Designing a minibinder against the pyocin activator protein PrtN

How can a small helical protein grip a surface where oily side chains lie among charged groups and exposed backbone? Covering nonpolar atoms is usually favorable, but a polar group taken out of water needs a new partner. That is the problem posed by this site on PrtN, a pyocin activator protein from Pseudomonadota.

The target sequence, which may be one domain of the protein, is: MECTTLKTVFLLMAQYDARAVIPIEWVARDFFSHLTADNLVRKISAGAIALPLVRMEDSVRSAKGISLLDLAAYIDRRVEAARKECRQLTGQGGR

The starting binder, 89 residues long, is: SEEAVELVYKEFAPVIEEAQKVVAILEKTNHKLFKKAIKLQNKIFKKMAKVYKKALEAKSEKEAKKIAKEAKKLAKKSIKKLKKLAAKN

Folding the sequences together gives this model.
């Protein structure tokens, strides 16, 4: 695993008190503040947001969460996509 | 300090990789052990986070090396526990 990938993991550990699975309500509050937790679950289930949904039990009432490691990978992918766009806009000589 | 943090990253990378592997396998094959793996991962991550916070606050090279030794010891124990749990599958 590359050091850059670990940086996001450890920042999330600091933010979430090292929880392996972060409650979906916290993920919505902190990373999807335009969505309710229910809306976030709906979008994940529809495949609109590429984050695996974790259920601790095999029931519809089970508490839902996101693996800290999967959230870190998602953040890294979004940041890399933004960096690529930034390089395209600035590095193509728009100046 | 950046030196301490980088040493800690190096020592903890194999733990992260092992945890991902064990959790992914158990999620597909054994839900009872998967729940136990999540609880074990919580305990390991808490300990790793404490060592990481020490690394952020390290003031000297001597301190950084001490923290890296602590990280190496924790990583060895953590990988052993993860493999032991996976072996029950």
């Amino acid at each position: 695993m590359e050091c850059t990938t670990l940086k996001t993991v450890f920042l999330l550990m600091a933010q979430y008190d090292a929880r392996a699975v972060i409650p979906i309500e916290w993920v919505a509050r902190d990373f999807f503040s335009h969505l309710t937790a229910d809306n976030l679950v709906r979008k994940i289930s529809a495949g609109a947001i590429a984050l695996p949904l974790v259920r601790m039990e095999d029931s519809v009432r089970s508490a839902k969460g996101i693996s800290l490691l999967d959230l870190a990978a998602y953040i890294d992918r979004r940041v890399e996509a933004a960096r690529k766009e930034c390089r395209q806009l600035t590095g193509q000589g728009g100046r | 300090s950046e030196e301490a943090v980088e040493l800690v990253y190096k020592e903890f990378a194999p733990v992260i990789e092992e945890a991902q592997k064990v959790v992914a396998i158990l999620e597909k094959t054994n839900h009872k052990l998967f729940k136990k793996a999540i609880k074990l991962q919580n305990k390991i991550f808490k300990k790793m986070a404490k060592v990481y916070k020490k690394a952020l606050e390290a003031k000297s090279e001597k301190e950084a090396k001490k923290i890296a030794k602590e990280a190496k010891k924790l990583a060895k124990k953590s990988i052993k526990k993860l493999k032991k749990l996976a072996a029950k599958n």

All structures and outcomes here are computed predictions, not laboratory measurements. Each candidate carries one edit to the binder and is compared with the reference, the best design so far.

1. Q: What does Phe45Leu do in the binder's second helix? A: It is predicted to be damaging, so the starting design remains the reference. Phe45 rests against target Met13, Ala18, Ala20 and Leu69. Leucine is also nonpolar, but may be too small to span this patch. The candidate has no reliable modelled pose, so its own contacts are unknown.

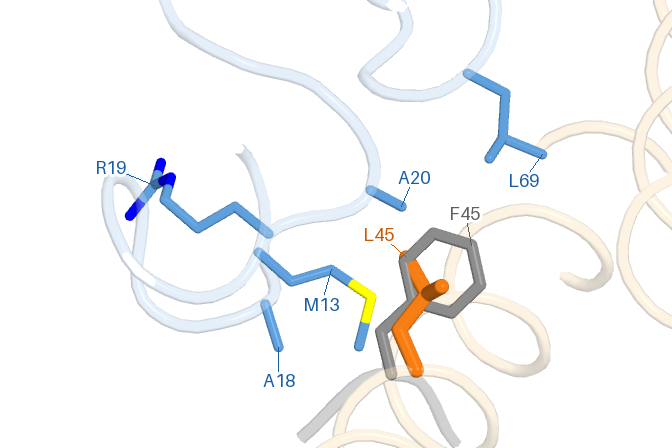
Phe45Leu near target Met13, Ala18, Arg19, Ala20 and Leu69, with the old side chain gray, the new one orange and target residues blue. The close-ups each come from a single predicted structure, whose polar contacts are dashed; the text counts only contacts that most of the models share.

2. Q: How does Tyr52Glu, further along that helix, fare? A: The candidate is predicted to bind much more tightly and becomes the reference. Tyrosine and glutamate both touch target Phe10, while binder Phe34 gains contact with target Met56. Removing a bulky ring may let the helix settle differently, but the contacts do not explain so large a gain.

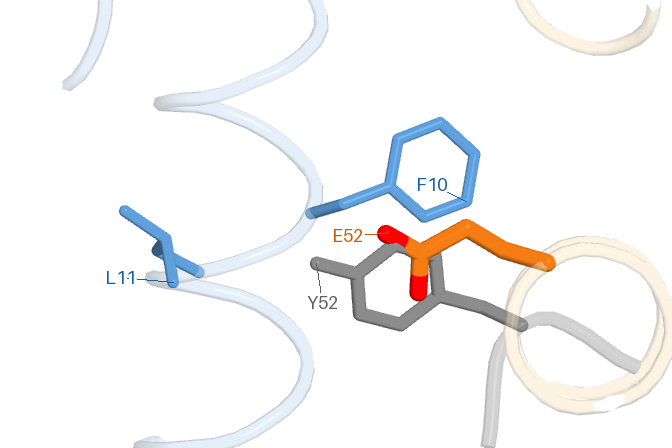
Tyr52Glu beside target Phe10 and Leu11.

3. Q: What follows from Phe34Tyr, which adds a hydroxyl in the second helix? A: A much weaker binder is expected. Phe34 lies against target Val54 and Met56, whereas tyrosine only grazes Val54, and binder Phe45 loses target Ala20. The hydroxyl probably fits poorly among these nonpolar groups and displaces the ring.

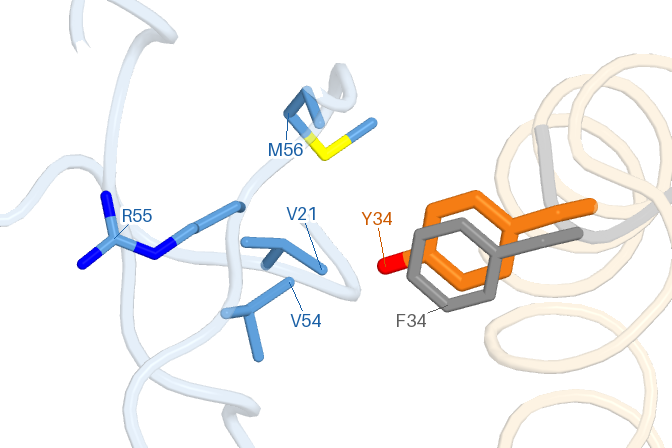
Phe34Tyr with target Val21, Val54, Arg55 and Met56.

4. Q: What happens when Glu52Phe puts a ring back at that position? A: The edit is predicted to be strongly damaging. Phenylalanine touches target Phe10, as glutamate does. Binder Glu17 gains target Met1, and target Met56 trades binder Phe34 for Ile38. Tyrosine and phenylalanine both fall well short of glutamate, suggesting that ring bulk suits this spot poorly.

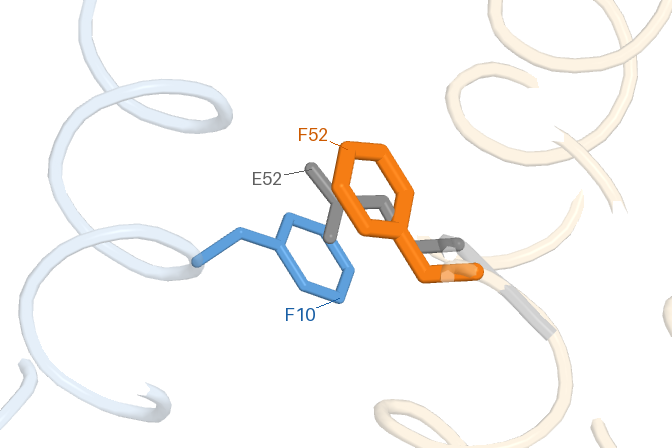
Glu52Phe next to target Phe10.

5. Q: How does the first helix respond to Tyr9Glu? A: Binding is predicted to be far weaker. Tyr9 covers target Cys3, Leu6, Lys7 and Phe10, but glutamate reaches only Leu6 and Phe10 and forms no salt bridge with Lys7. A broad ring likely covers this surface better than a short, charged chain.

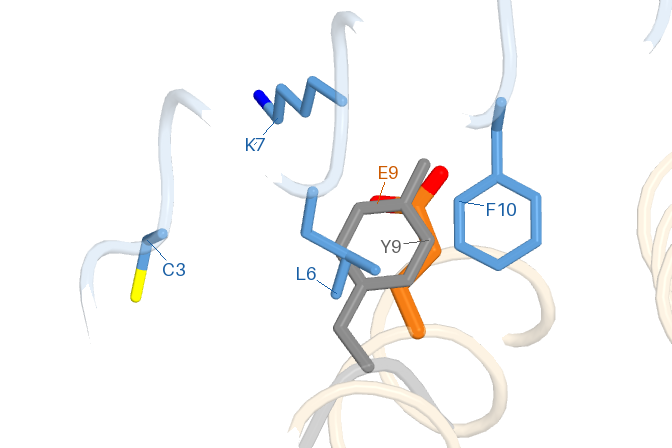
Tyr9Glu among target Cys3, Leu6, Lys7 and Phe10.

6. Q: What is the effect of reversing a charge with Glu52Arg? A: This candidate is expected to be a weaker binder. Arginine keeps the contact with target Phe10, and binder His31 gains target Asp58, so no lost contact accounts for the decline. The position may prefer a smaller or negatively charged side chain, although arginine costs less than phenylalanine.

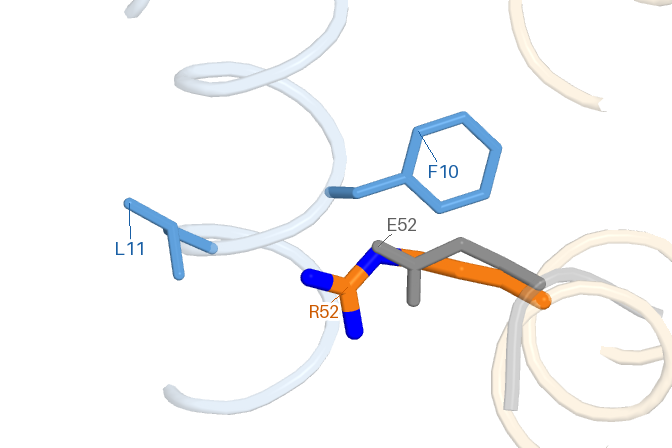
Glu52Arg beside target Phe10 and Leu11.

7. Q: What does Ile16Phe bring to the first helix? A: It is predicted to be advantageous and joins Glu52 in the new reference. Isoleucine touches target Met1, Leu6 and Leu69. Phenylalanine keeps these and adds Val9, Phe10 and Met13, apparently filling a hydrophobic hollow that isoleucine leaves partly empty.

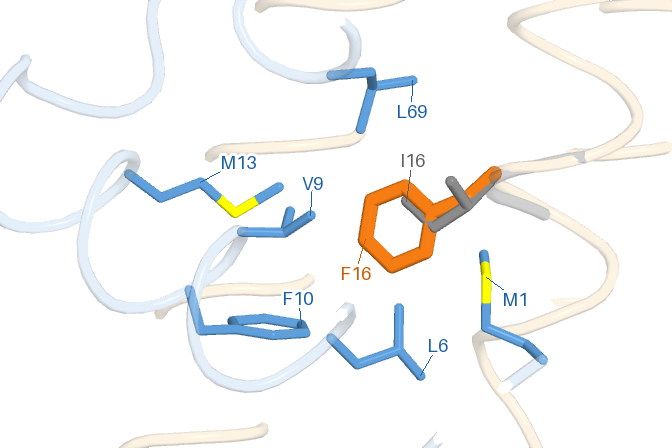
Ile16Phe surrounded by target Met1, Leu6, Val9, Phe10, Met13 and Leu69.

8. Q: Where does Tyr9Ser leave the first helix? A: The candidate is predicted to bind much more weakly. In this reference, Tyr9 lies across target Leu6, Lys7 and Phe10, and serine retains only Leu6. It seems too short to cover either the phenyl ring or the carbon chain of the lysine.

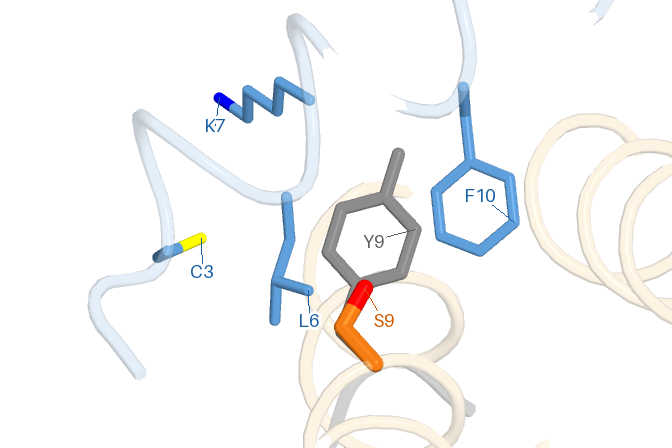
Tyr9Ser with target Cys3, Leu6, Lys7 and Phe10.

9. Q: Does removing a charge from the first helix with Glu27Gln matter? A: The edit is predicted to be tolerated, with no clear gain, so Glu27 stays. Both side chains merely brush target Leu53, Val54 and Arg55. Despite the nearby arginine, the negative charge appears to contribute little.

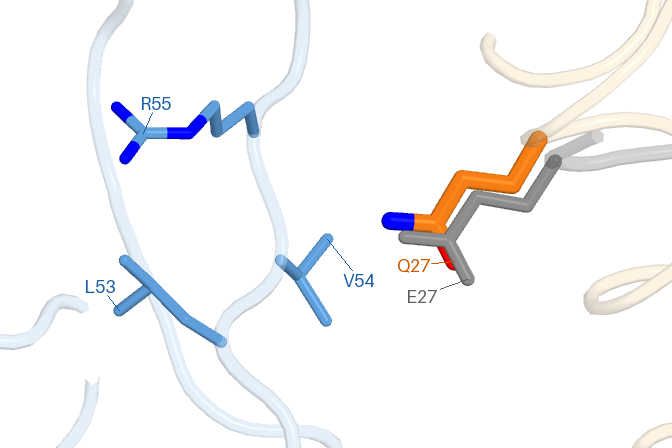
Glu27Gln near target Leu53, Val54 and Arg55.

10. Q: How does a flexible, nonpolar side chain perform in Tyr9Met? A: Predicted binding is weaker, though the loss is smaller than with serine. Methionine reaches the same target residues as tyrosine: Leu6, Lys7 and Phe10. Its nonpolar length probably recovers part of the packing, but a flexible chain lacks the flat, rigid face of a ring.

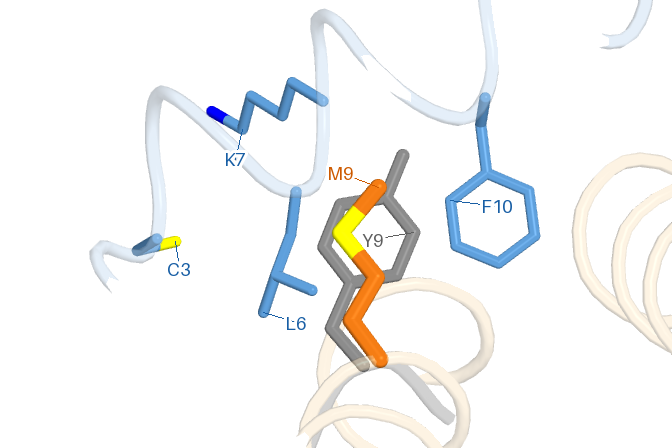
Tyr9Met against target Cys3, Leu6, Lys7 and Phe10.

11. Q: What does Tyr9Glu do now that the binder carries Phe16? A: It is again predicted to be severely damaging. Glutamate keeps target Leu6 and Phe10 but lets go of Lys7, and a new contact between binder His31 and target Asp58 does not compensate. The preference at position 9 holds in both backgrounds.

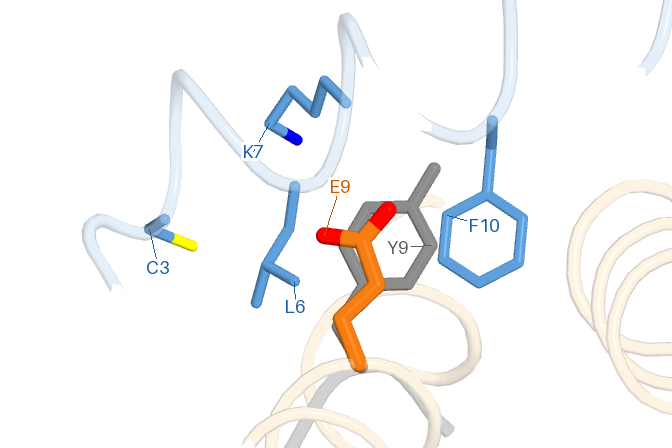
Tyr9Glu beside target Cys3, Leu6, Lys7 and Phe10.

12. Q: What comes of placing a charge in the first helix with Phe16Glu? A: A far weaker binder is expected. Of the ring's target partners, Met1, Leu6, Val9, Phe10, Met13 and Leu69, only Leu69 remains. Glutamate forms a salt bridge with target Lys7. Elsewhere, binder Tyr9 hydrogen-bonds to the backbone of that lysine, binder Gln20 hydrogen-bonds to target Asp70, and binder Glu2 touches target Thr4. These gains apparently cannot repay the lost hydrophobic packing.

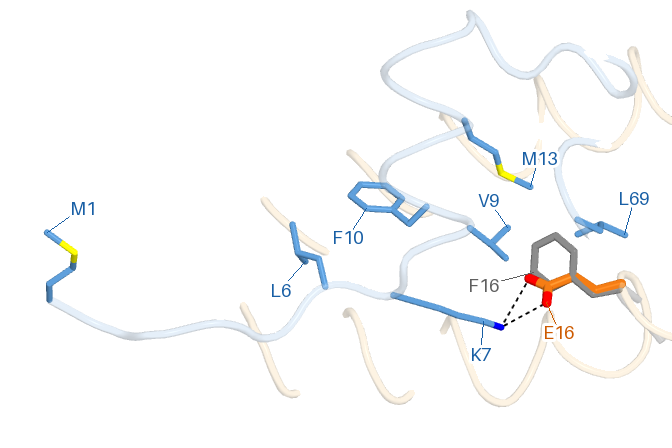
Phe16Glu with target Met1, Leu6, Lys7, Val9, Phe10, Met13 and Leu69.

13. Q: How does the second helix take Gln41Tyr? A: The edit is predicted to be highly damaging. Gln41 sits against target Ala20, in a loop, where a rigid ring may not have room. That explanation is tentative, because the tyrosine candidate cannot be placed on the target with confidence.

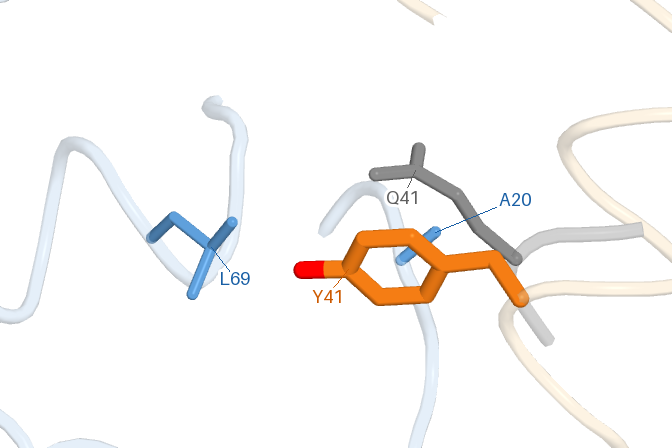
Gln41Tyr near target Ala20 and Leu69.

14. Q: What is the result of Glu52Phe with Phe16 present? A: Once more, the candidate is predicted to bind far more weakly. The new ring keeps target Phe10 and adds Met13. Binder Leu56 also reaches that phenylalanine, and binder Glu2 forms a salt bridge with target Lys7. However, binder Tyr9 loses target Lys7 and Phe10, and binder Phe12 loses Phe10 too. The added bulk seems to displace more valuable packing by the first helix.

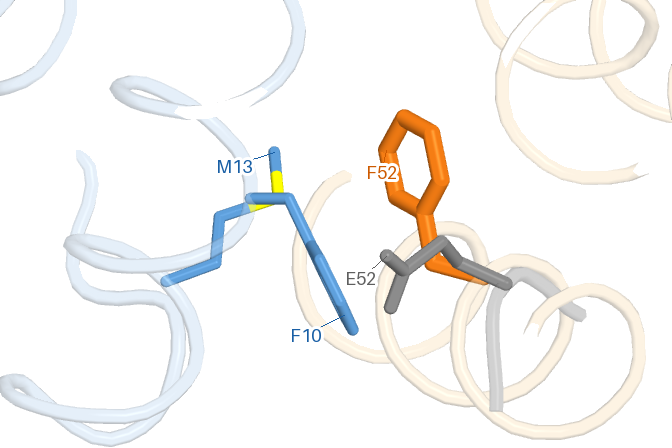
Glu52Phe beside target Phe10 and Met13.

15. Q: What changes with Glu6Ile, near the binder's amino terminus? A: The predicted effect is neutral, and the reference stands. Glutamate only skims target Cys3, and isoleucine finds no lasting partner, so its nonpolar surface probably goes unused. The salt bridge from binder Lys46 to target Asp17 disappears without evident cost.

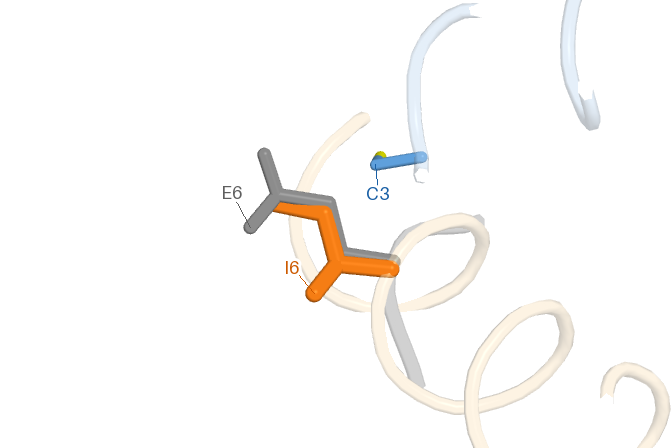
Glu6Ile near target Cys3.

16. Q: How does a branched side chain fare in the second helix with Phe45Ile? A: Much weaker binding is predicted. As with leucine, no dependable pose emerges to compare with the ring's contacts on target Met13, Ala18, Ala20 and Leu69. The two results suggest that this patch needs the reach and flat shape of phenylalanine as well as its hydrophobicity.

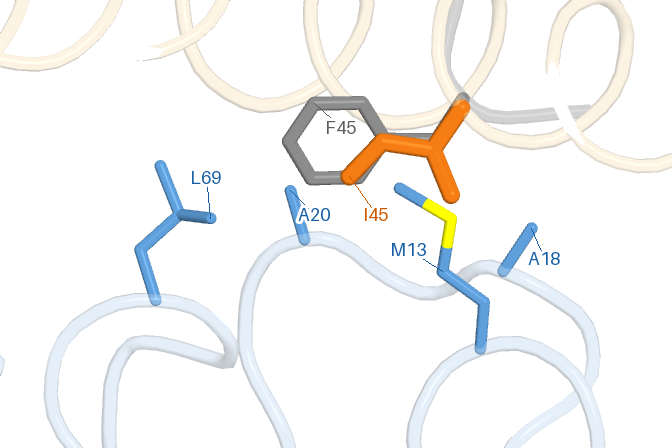
Phe45Ile, laid onto the earlier design's pose, with target Met13, Ala18, Ala20 and Leu69.

17. Q: What does swapping isomers through Ile38Leu do in the second helix? A: The candidate is expected to be a much weaker binder. Leucine keeps isoleucine's contacts with target Val21 and Met56 and adds Ala20. Meanwhile, binder Asn42 loses its hydrogen bond to the backbone of that alanine, and binder Phe45 loses contact with it. Moving the branch point outward seems to crowd these neighbors off the target loop.

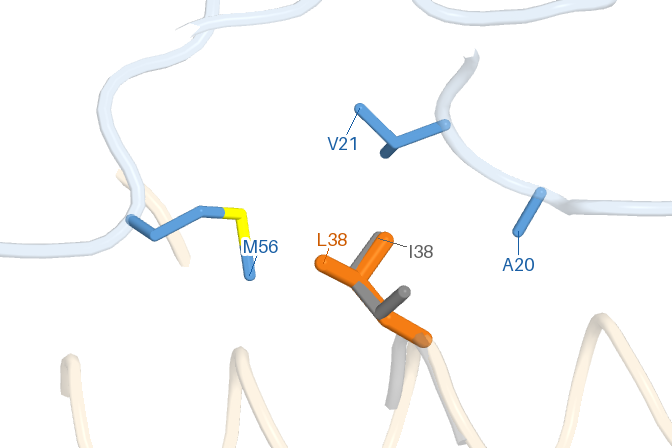
Ile38Leu with target Ala20, Val21 and Met56.

18. Q: What does the hydroxyl of Ala13Ser do in the first helix? A: The edit is predicted to be tolerated without a clear benefit, and it is not kept. Alanine scarcely meets target Met1 and Leu6, while serine hydrogen-bonds to the backbone of Met1. Binder Lys35 gains target Met56, but binder Lys46 loses target Asp17 and Ala18. The changes may offset each other, or each may be worth little.

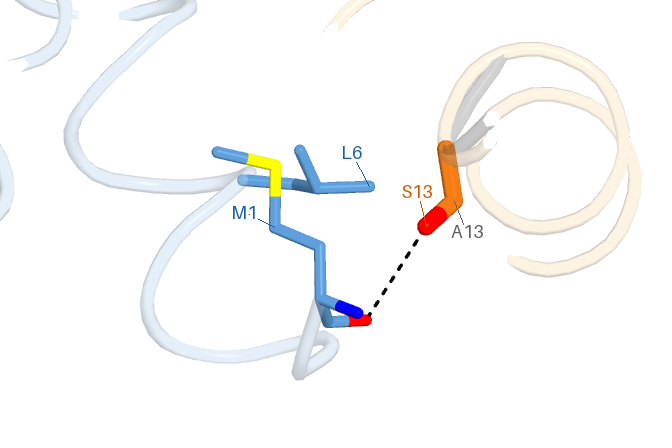
Ala13Ser beside target Met1 and Leu6.

19. Q: What happens when Tyr9Phe removes a hydroxyl from the first helix? A: Predicted binding is about the same, so Tyr9 stays. Phenylalanine keeps target Leu6, Lys7 and Phe10 and also touches Cys3. Together with the glutamate, serine and methionine results, this suggests that the ring does the work and the hydroxyl is dispensable.

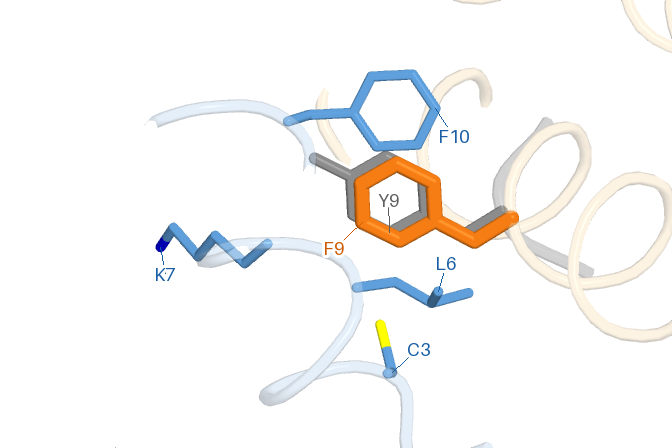
Tyr9Phe against target Cys3, Leu6, Lys7 and Phe10.

The best design overall is candidate 7, which carries Tyr52Glu and Ile16Phe. Its interface is modelled with confidence, and it is predicted to bind much more tightly than the starting design.

Its sequence is: SEEAVELVYKEFAPVFEEAQKVVAILEKTNHKLFKKAIKLQNKIFKKMAKVEKKALEAKSEKEAKKIAKEAKKLAKKSIKKLKKLAAKN

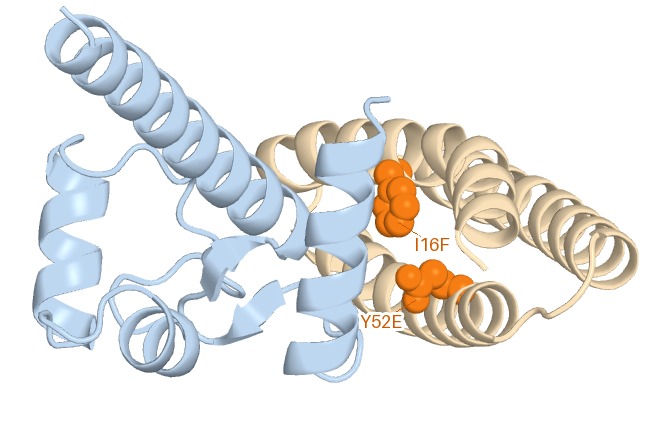
The whole final complex, with the target pale blue, the binder pale orange and the side chains that differ from the start as orange spheres.

What does PrtN want from a binder? The predictions favor aromatic rings at three central binder positions. Position 16 takes phenylalanine in the hollow around target Leu6, Val9, Phe10 and Met13. Position 9 takes tyrosine or phenylalanine across target Leu6, Lys7 and Phe10. Position 45 takes phenylalanine between target Met13, Ala18, Ala20 and Leu69.

Along the target's loops, the predictions favor a close match of shape: binder Phe34 by target Val54, Ile38 against target Val21 and Met56, and Gln41 by target Ala20. Binder His31 and Asn42 hydrogen-bond to the target backbone at Met56 and Ala20, respectively, though neither is tested by an edit. At binder position 52, glutamate is the best of the residues tried, while positions 6, 13 and 27 accept their substitutions with little change.

The predictions argue against giving up the binder's rings at 9, 16 and 45 for charged, small or aliphatic side chains. They also disfavor tyrosine at 34 or 41, leucine at 38, and an aromatic ring or arginine at 52. On this surface, a new contact appears to be a poor trade when it disturbs the packing already in place.